# Tuning a nanobody against YjbR

The target is a YjbR protein from Bacillota, possibly a single domain of it. The site is mostly helical, with an aromatic patch flanked by acidic side chains. All structures and outcomes here come from computation, and none from experiment.

Target sequence: MMQTREEVIAYCLKYKDVYEDHPFKRSEMTVIRHRKGRKVFAWIFYREDHLWINVKCSPDARDFFRRAYSAVVPAYHLNKEHWNSIIIFDGTIPAEEIKNMIEESYELTKG

Starting nanobody: DVQLVESGGGLVQPGGSLRLSCAASESIFRGRTLAWYRQGPGEQRELVAVILSSGITDYADSVKGRFTISRDNAKNMVYLLMSNLRPEDTAVYYCNRLRLDPWGQGTQVTVSS

Here is the predicted structure of the unmutated complex.
Amino acid sequence: MMQTREEVIAYCLKYKDVYEDHPFKRSEMTVIRHRKGRKVFAWIFYREDHLWINVKCSPDARDFFRRAYSAVVPAYHLNKEHWNSIIIFDGTIPAEEIKNMIEESYELTKG
Amino acid sequence: DVQLVESGGGLVQPGGSLRLSCAASESIFRGRTLAWYRQGPGEQRELVAVILSSGITDYADSVKGRFTISRDNAKNMVYLLMSNLRPEDTAVYYCNRLRLDPWGQGTQVTVSS
């Protein structure tokens, strides 16, 4: 299941050589970073009463995912050319597709 | 660990049709967005078609109305049906997750005028 902050964080922490961080003291934002290089591949936060996940995406996929899912939008507070936001509400995006978008972000940011 | 095998290419006359196939391991296929790319002589790979795990599809403008991407979740297969082929469709065709290494060998499509 990919419906709660805790489920999303737990899934992200299954990836190799990653860790959870809280970069802003006045925010409930959680980030998941690679240990090597400290790049973030998932930004996990609440906005407008929903859970949001920012993930990096390839240019090929960026607009396609936005067209395919109403809950995938240009990223909040990040470079919209390379990042999407996934909005978690009512299960409109299959959990496996959420996991796949996170995995693509992980792969694009490692190294 | 990543295994993608493209097949079904060949020589075809303009206006003809071909069906490309991509066999993927279950770990690549299940729940994933898959795409077809092509690379012509001296060119970079370009995205041709994409299909979500849900079955939603999209296409490059150059192939809309002529190409159809599909998937068979039971067989872990992705297909590209190419119709009304043109000489400019000549390329090596690859299937992949969205631009993730490694790539398969590809399958050559040649449209002879």

Numbering is sequential along each chain, with no antibody scheme. Swaps are always in the binder, and each trial is compared with the best design so far.

## Trial 1

Q: What does I56V do in CDR2?

A: It is predicted to be neutral and is not kept. I56 only grazes target F64, and valine finds no lasting contact, so there is probably little to lose.

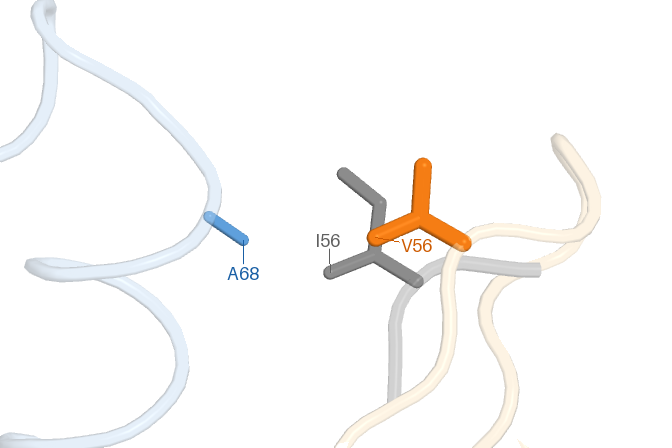
I56V near target A68, with the old side chain gray, the new one orange and target residues blue. In every panel, a dashed line is a polar contact in that particular model; the text counts only contacts that most of the models share.

## Trial 2

Q: How does L52A in CDR2 fare?

A: It is predicted to be strongly beneficial and becomes the best design so far. Leucine lies against target F64, F65 and Y69, while alanine meets only F64. Binder T33 gains a backbone hydrogen bond to target E97, and binder L100 reaches target E103. The smaller side chain may let the loops settle better.

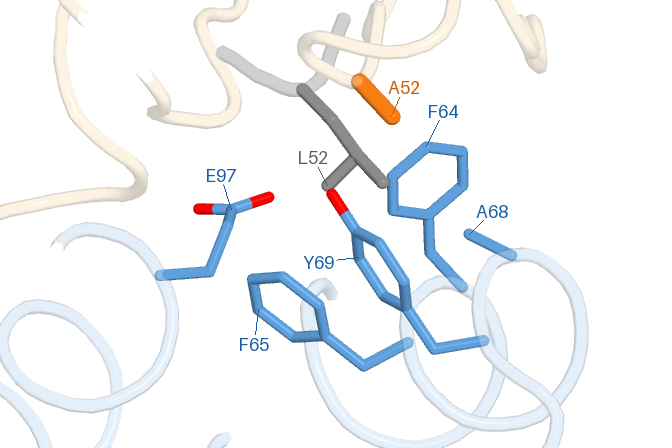
L52A with target F64, F65 and Y69.

## Trial 3

Q: What follows from L98S/R99V in CDR3?

A: The design ranks worse and is dropped. Serine gives up leucine's packing against target A61 and F65, and valine forfeits the salt bridge to target D60. Either loss could be responsible.

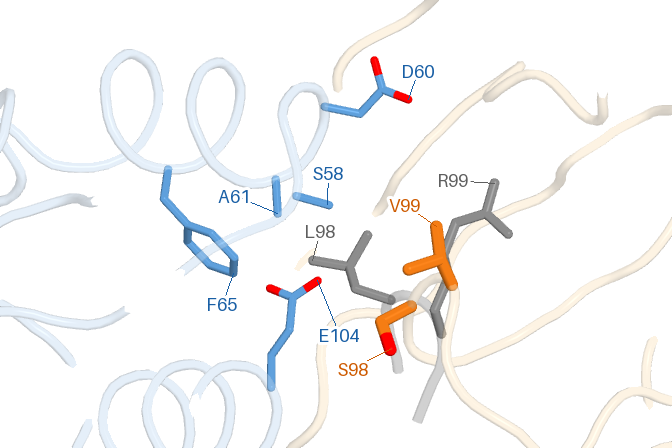
L98S/R99V with target D60, A61 and F65.

## Trial 4

Q: What about T57S/L100V, in CDR2 and CDR3?

A: The pair is predicted to be deleterious and is discarded. Either residue at 57 merely brushes target F64. Valine loses leucine's contact with target E103 and E104, so shorter reach is a plausible cause, though it is not isolated.

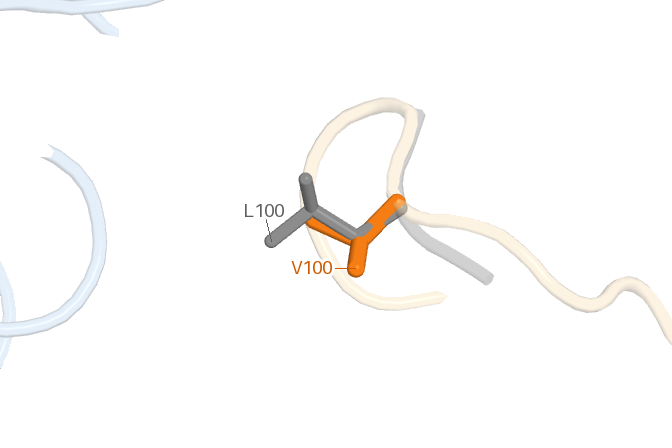
L100V, with the old binder overlaid on the new pose and no target residue near enough to draw.

## Trial 5

Q: How does T33I in CDR1 compare?

A: It is predicted to bind worse, so threonine stays. Both residues rest on target F64 and F65, but isoleucine lacks threonine's hydrogen bonds to target E97. Binder L98 also leaves target F65, suggesting that the added bulk disturbs the fit.

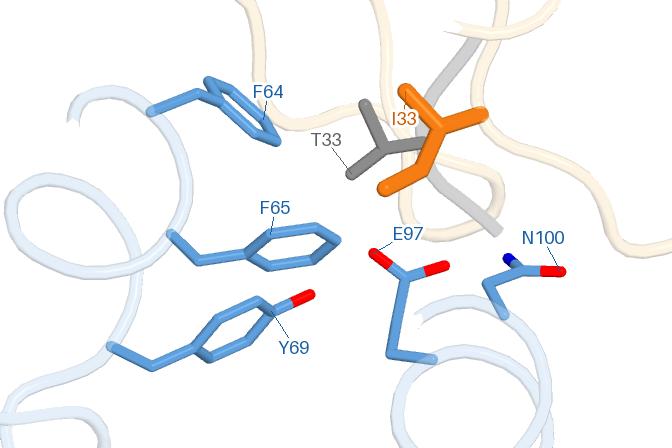
T33I with target F64, F65 and E97.

## Trial 6

Q: What is the effect of R32L in CDR1?

A: It ranks about the same and is not adopted. Arginine's salt bridge to target E96 gives way to a glancing contact with target N100. That charge pair apparently contributes little.

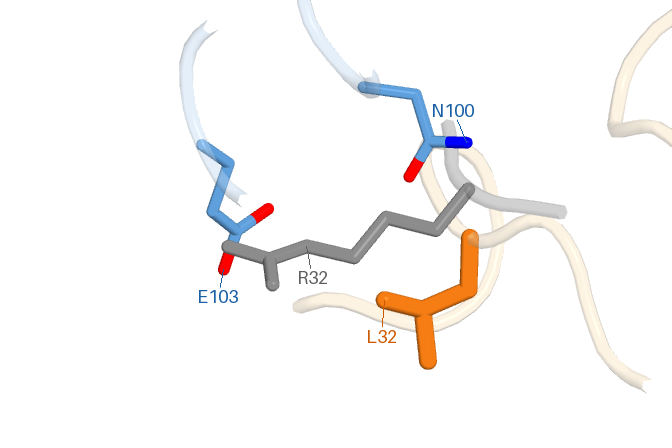
R32L near target N100 and E103, with the old binder overlaid on the new pose.

## Trial 7

Q: How does V50T/L100R, in CDR2 and CDR3, fare?

A: It is more likely to bind, by the model, and is carried forward. Threonine sits against target F64 as valine did. Arginine stays on target E104 and forms a salt bridge with target E103, which binder R97 releases. Binder S54 gains a hydrogen bond to target Y69. Positive charge suits this acidic stretch, but the pairing leaves the credit undivided.

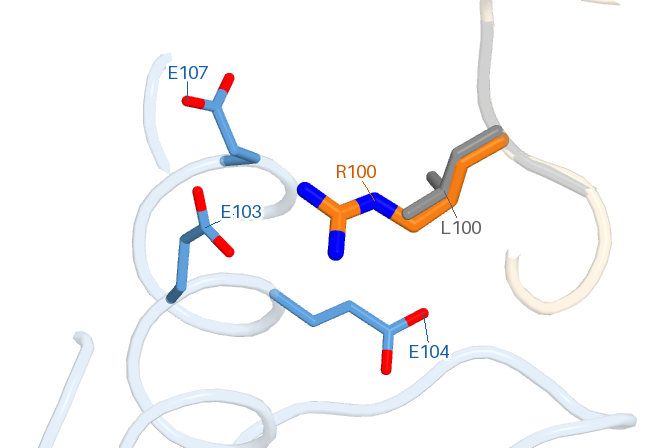
L100R with target E103, E104 and E107, with the old binder overlaid on the new pose.

## Trial 8

Q: What does R32T/T33P do in CDR1?

A: It ranks better and becomes the best design so far. T32 trades a salt bridge with target E103 for a hydrogen bond to target N100. P33 still covers target F64 and F65 but cannot donate a hydrogen bond to target E97, which now engages the backbone of binder S53 and S54. Proline may stiffen the loop helpfully, though neither swap is tested alone.

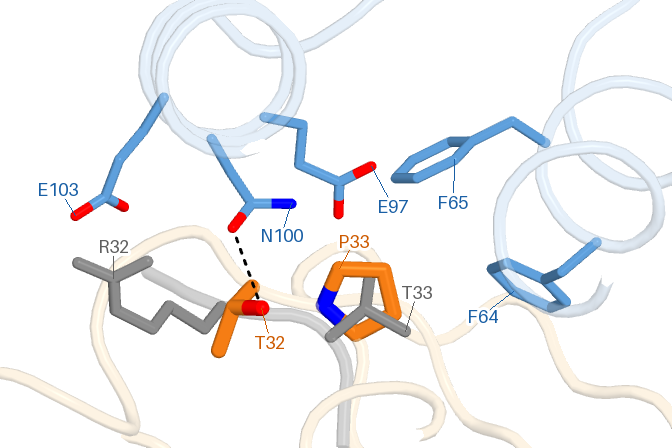
R32T/T33P with target F64, F65, E97 and N100.

## Trial 9

Q: What happens with T32R/T50V, in CDR1 and CDR2?

A: The design ranks far worse and is dropped. R32 bonds to target N100 and adds a salt bridge to target E103, while V50 stays on target F64. However, binder S53 and S54 lose their backbone bonds to target E97, which may outweigh the new charge pair.

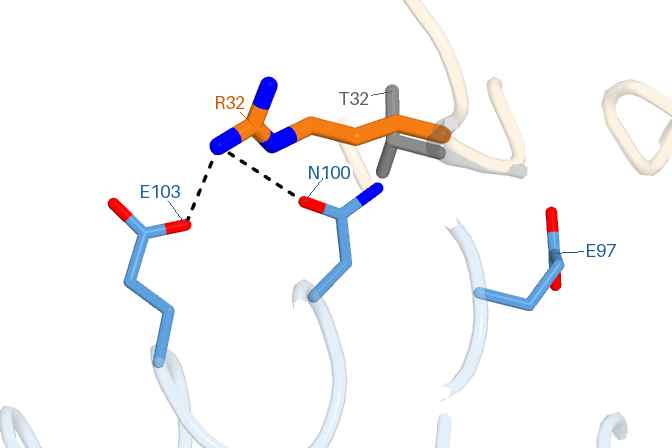
T32R with target E97, N100 and E103.

## Trial 10

Q: And R30K in CDR1?

A: It is predicted to be neutral, and arginine remains. Packing against target E96 fades to a light touch, suggesting that this contact is peripheral.

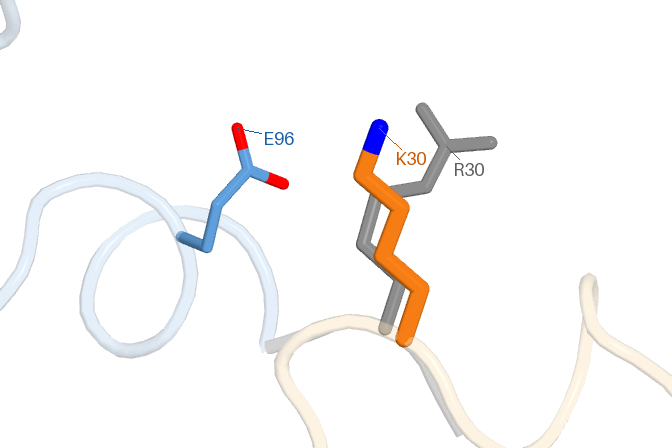
R30K beside target E96.

## Trial 11

Q: How does S53T/R100K, in CDR2 and CDR3, compare?

A: It is less likely to bind, by the model, and is set aside. T53 keeps serine's hydrogen bonds to target E97, but neighboring S54 loses its own. Lysine pairs with target E104, giving up arginine's bonds to target N100 and E103. Charge alone may not replace arginine's broad hydrogen-bonding group, although S53T could share the blame.

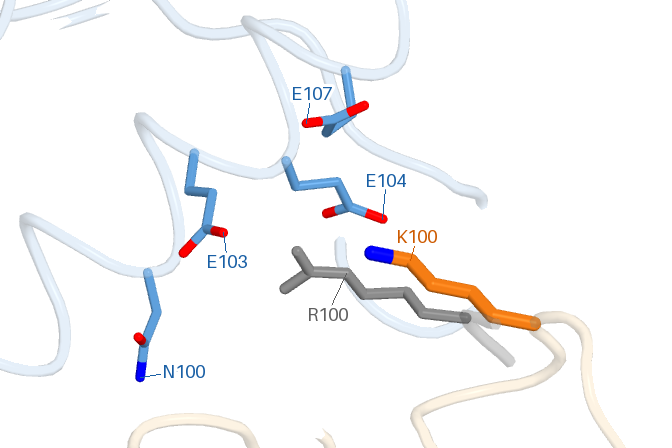
R100K with target N100, E103 and E104.

## Trial 12

Q: What does R100L do in CDR3?

A: It is predicted to be strongly deleterious and is rejected. Leucine cannot bond to target N100 or E103 and only skims target E104. This lone swap supports arginine as a source of the gain in trial 7.

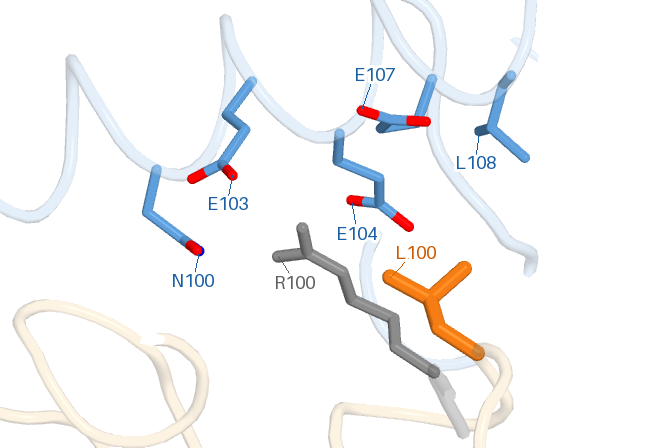
R100L with target N100, E103 and E104.

## Trial 13

Q: What comes of I56S/D58H in CDR2?

A: The design is predicted to bind much worse and is discarded. Serine loses the packing that I56 now makes against target A68 and Y69. Histidine stays against target F64 and R67, but a hydrogen bond replaces aspartate's salt bridge to R67. Both losses may matter.

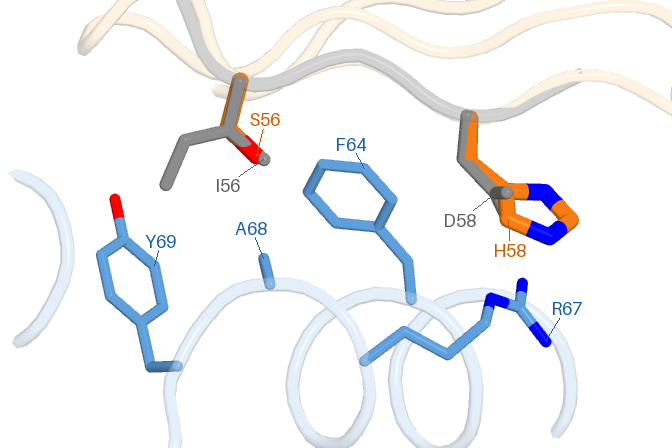
I56S/D58H with target F64, R67, A68 and Y69.

## Trial 14

Q: How does P33A/L98M, in CDR1 and CDR3, fare?

A: It ranks worse and is not kept. Alanine still meets target F64 and F65, and methionine matches leucine's contacts with target D60, A61 and F64. A33 gains a backbone bond to target E97 as binder S54 loses one. The local contacts explain little, though both swaps add flexibility.

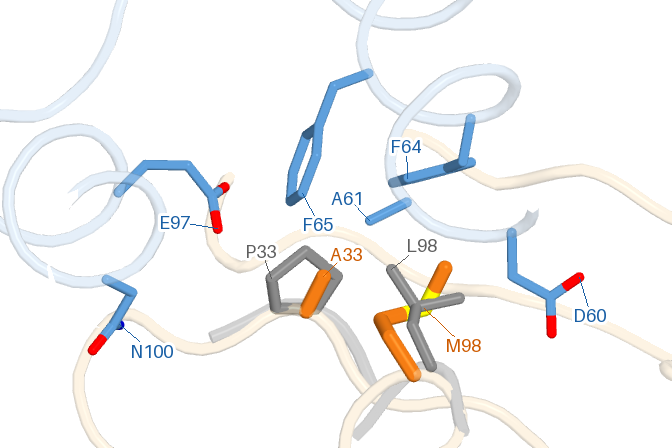
P33A/L98M with target D60, A61, F64, F65 and E97.

## Trial 15

Q: What is the effect of R99S in CDR3?

A: It is predicted to be neutral, so arginine stays. A hydrogen bond replaces the salt bridge to target D60, and the backbone of binder L98 bonds to target S58. A polar partner seems sufficient here.

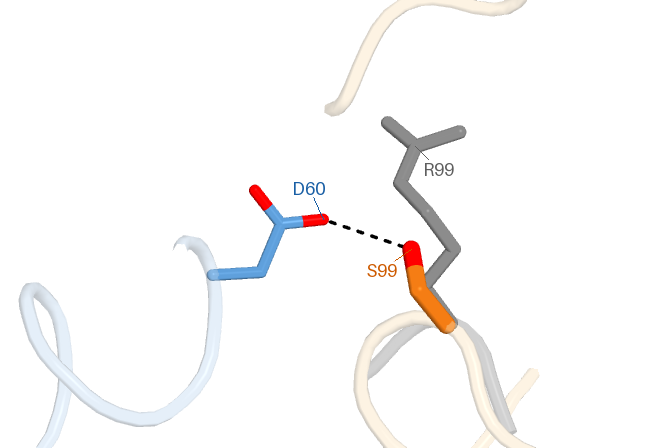
R99S beside target D60.

## Trial 16

Q: What about S54L/L98M, in CDR2 and CDR3?

A: The design is much less likely to bind, by the model, and is dropped. L54 lies against target P94, E96 and E97 but loses serine's hydrogen bonds to target Y69 and E97. M98 slips off target F64. Placing leucine among acidic residues may be costly, though methionine could contribute too.

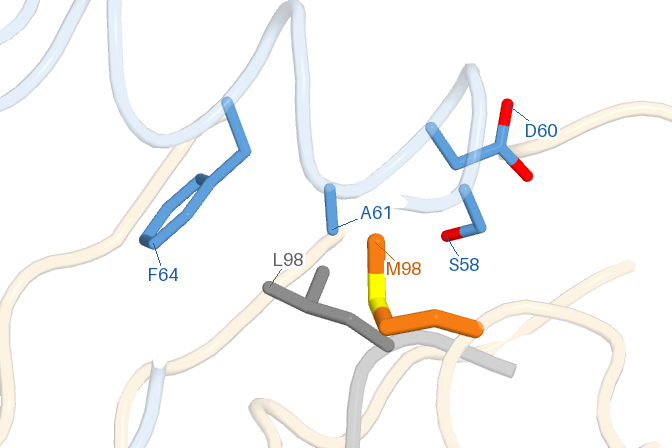
L98M with target D60, A61 and F64.

## Trial 17

Q: How does T32P/R100K, in CDR1 and CDR3, compare?

A: It is predicted to bind worse and is not adopted. Proline cannot make threonine's hydrogen bond to target N100, and lysine holds no stable contact. Binder S53 and S54 also lose their backbone bonds to target E97, so no single cause stands out.

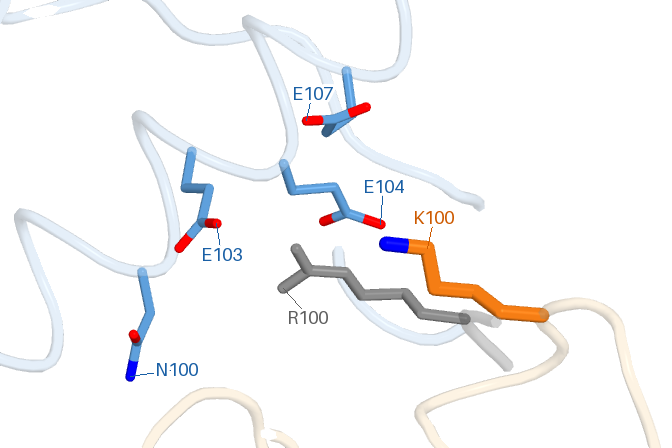
R100K with target N100, E103 and E104.

## Trial 18

Q: What does G31S/A52G, in CDR1 and CDR2, do?

A: It ranks worse and is set aside. Either residue at 31 makes only fleeting contact, while G52 loses alanine's packing against target F64. A methyl group may be the useful minimum at 52, although serine could also strain CDR1.

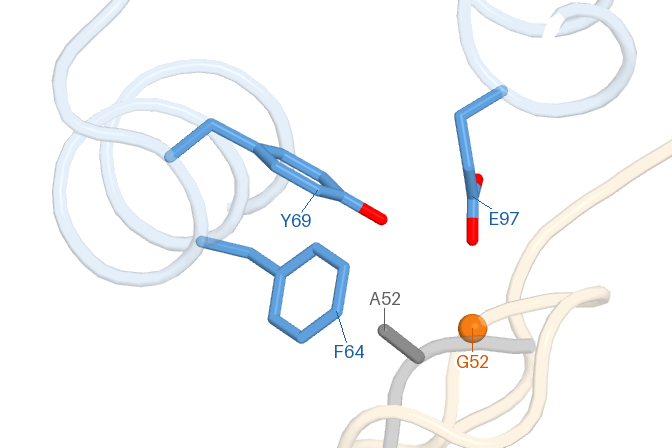
A52G with target F64, Y69 and E97.

## Trial 19

Q: How does A52L in CDR2 fare?

A: It is predicted to be strongly deleterious, and alanine stays. Leucine touches target F65, Y69 and E97 as well as F64, yet binder P33 leaves target F64 and binder T32 releases target N100. As trial 2 suggests, bulk here seems to displace its neighbors.

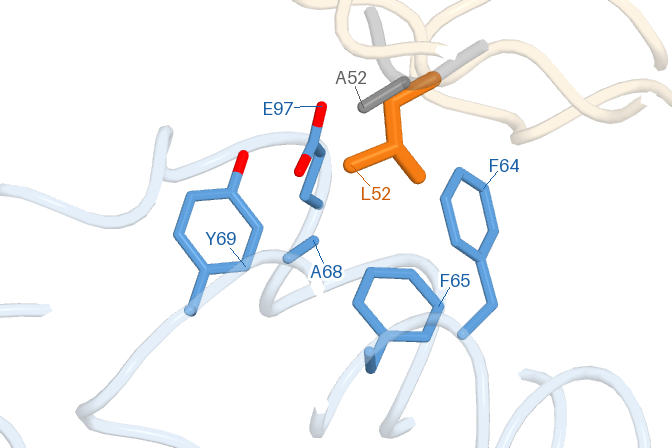
A52L with target F64, F65, Y69 and E97.

## What this target wants

The best design overall comes from trial 8 and carries R32T/T33P/V50T/L52A/L100R. It ranks far better than the start, and its interface is predicted with confidence.

Final nanobody: DVQLVESGGGLVQPGGSLRLSCAASESIFRGTPLAWYRQGPGEQRELVATIASSGITDYADSVKGRFTISRDNAKNMVYLLMSNLRPEDTAVYYCNRLRRDPWGQGTQVTVSS

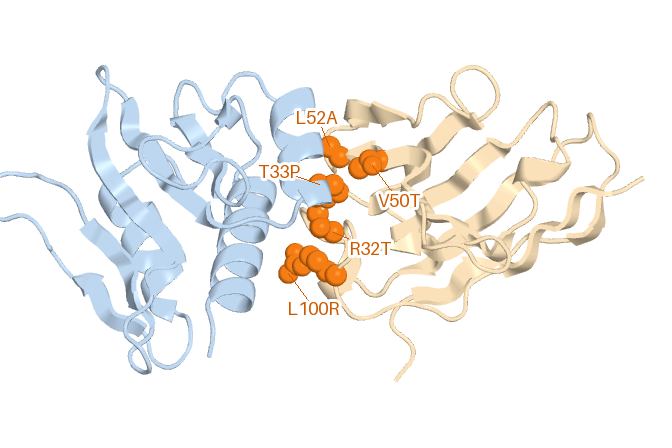
The final complex, with the target pale blue, the binder pale orange and side chains that differ from the start as orange spheres.

The predictions favor compact side chains over target F64 and F65, above all alanine at binder position 52, alongside P33 and T50. Binder L98 and I56 supply hydrophobic packing nearby.

Around that patch, they favor arginine at binder position 100, reaching target N100, E103 and E104. The best design also has small hydroxyl residues at 32, 53 and 54 for target N100, E97 and Y69, and aspartate at 58 for target R67, though these rest on paired swaps. Binder positions 30 and 99 tolerate the polar replacements tried.

The predictions argue against leucine at binder position 52, isoleucine at 33, leucine at 100, and probably lysine at 100 too. Added contacts are no guarantee of improvement when they cost neighboring residues their fit.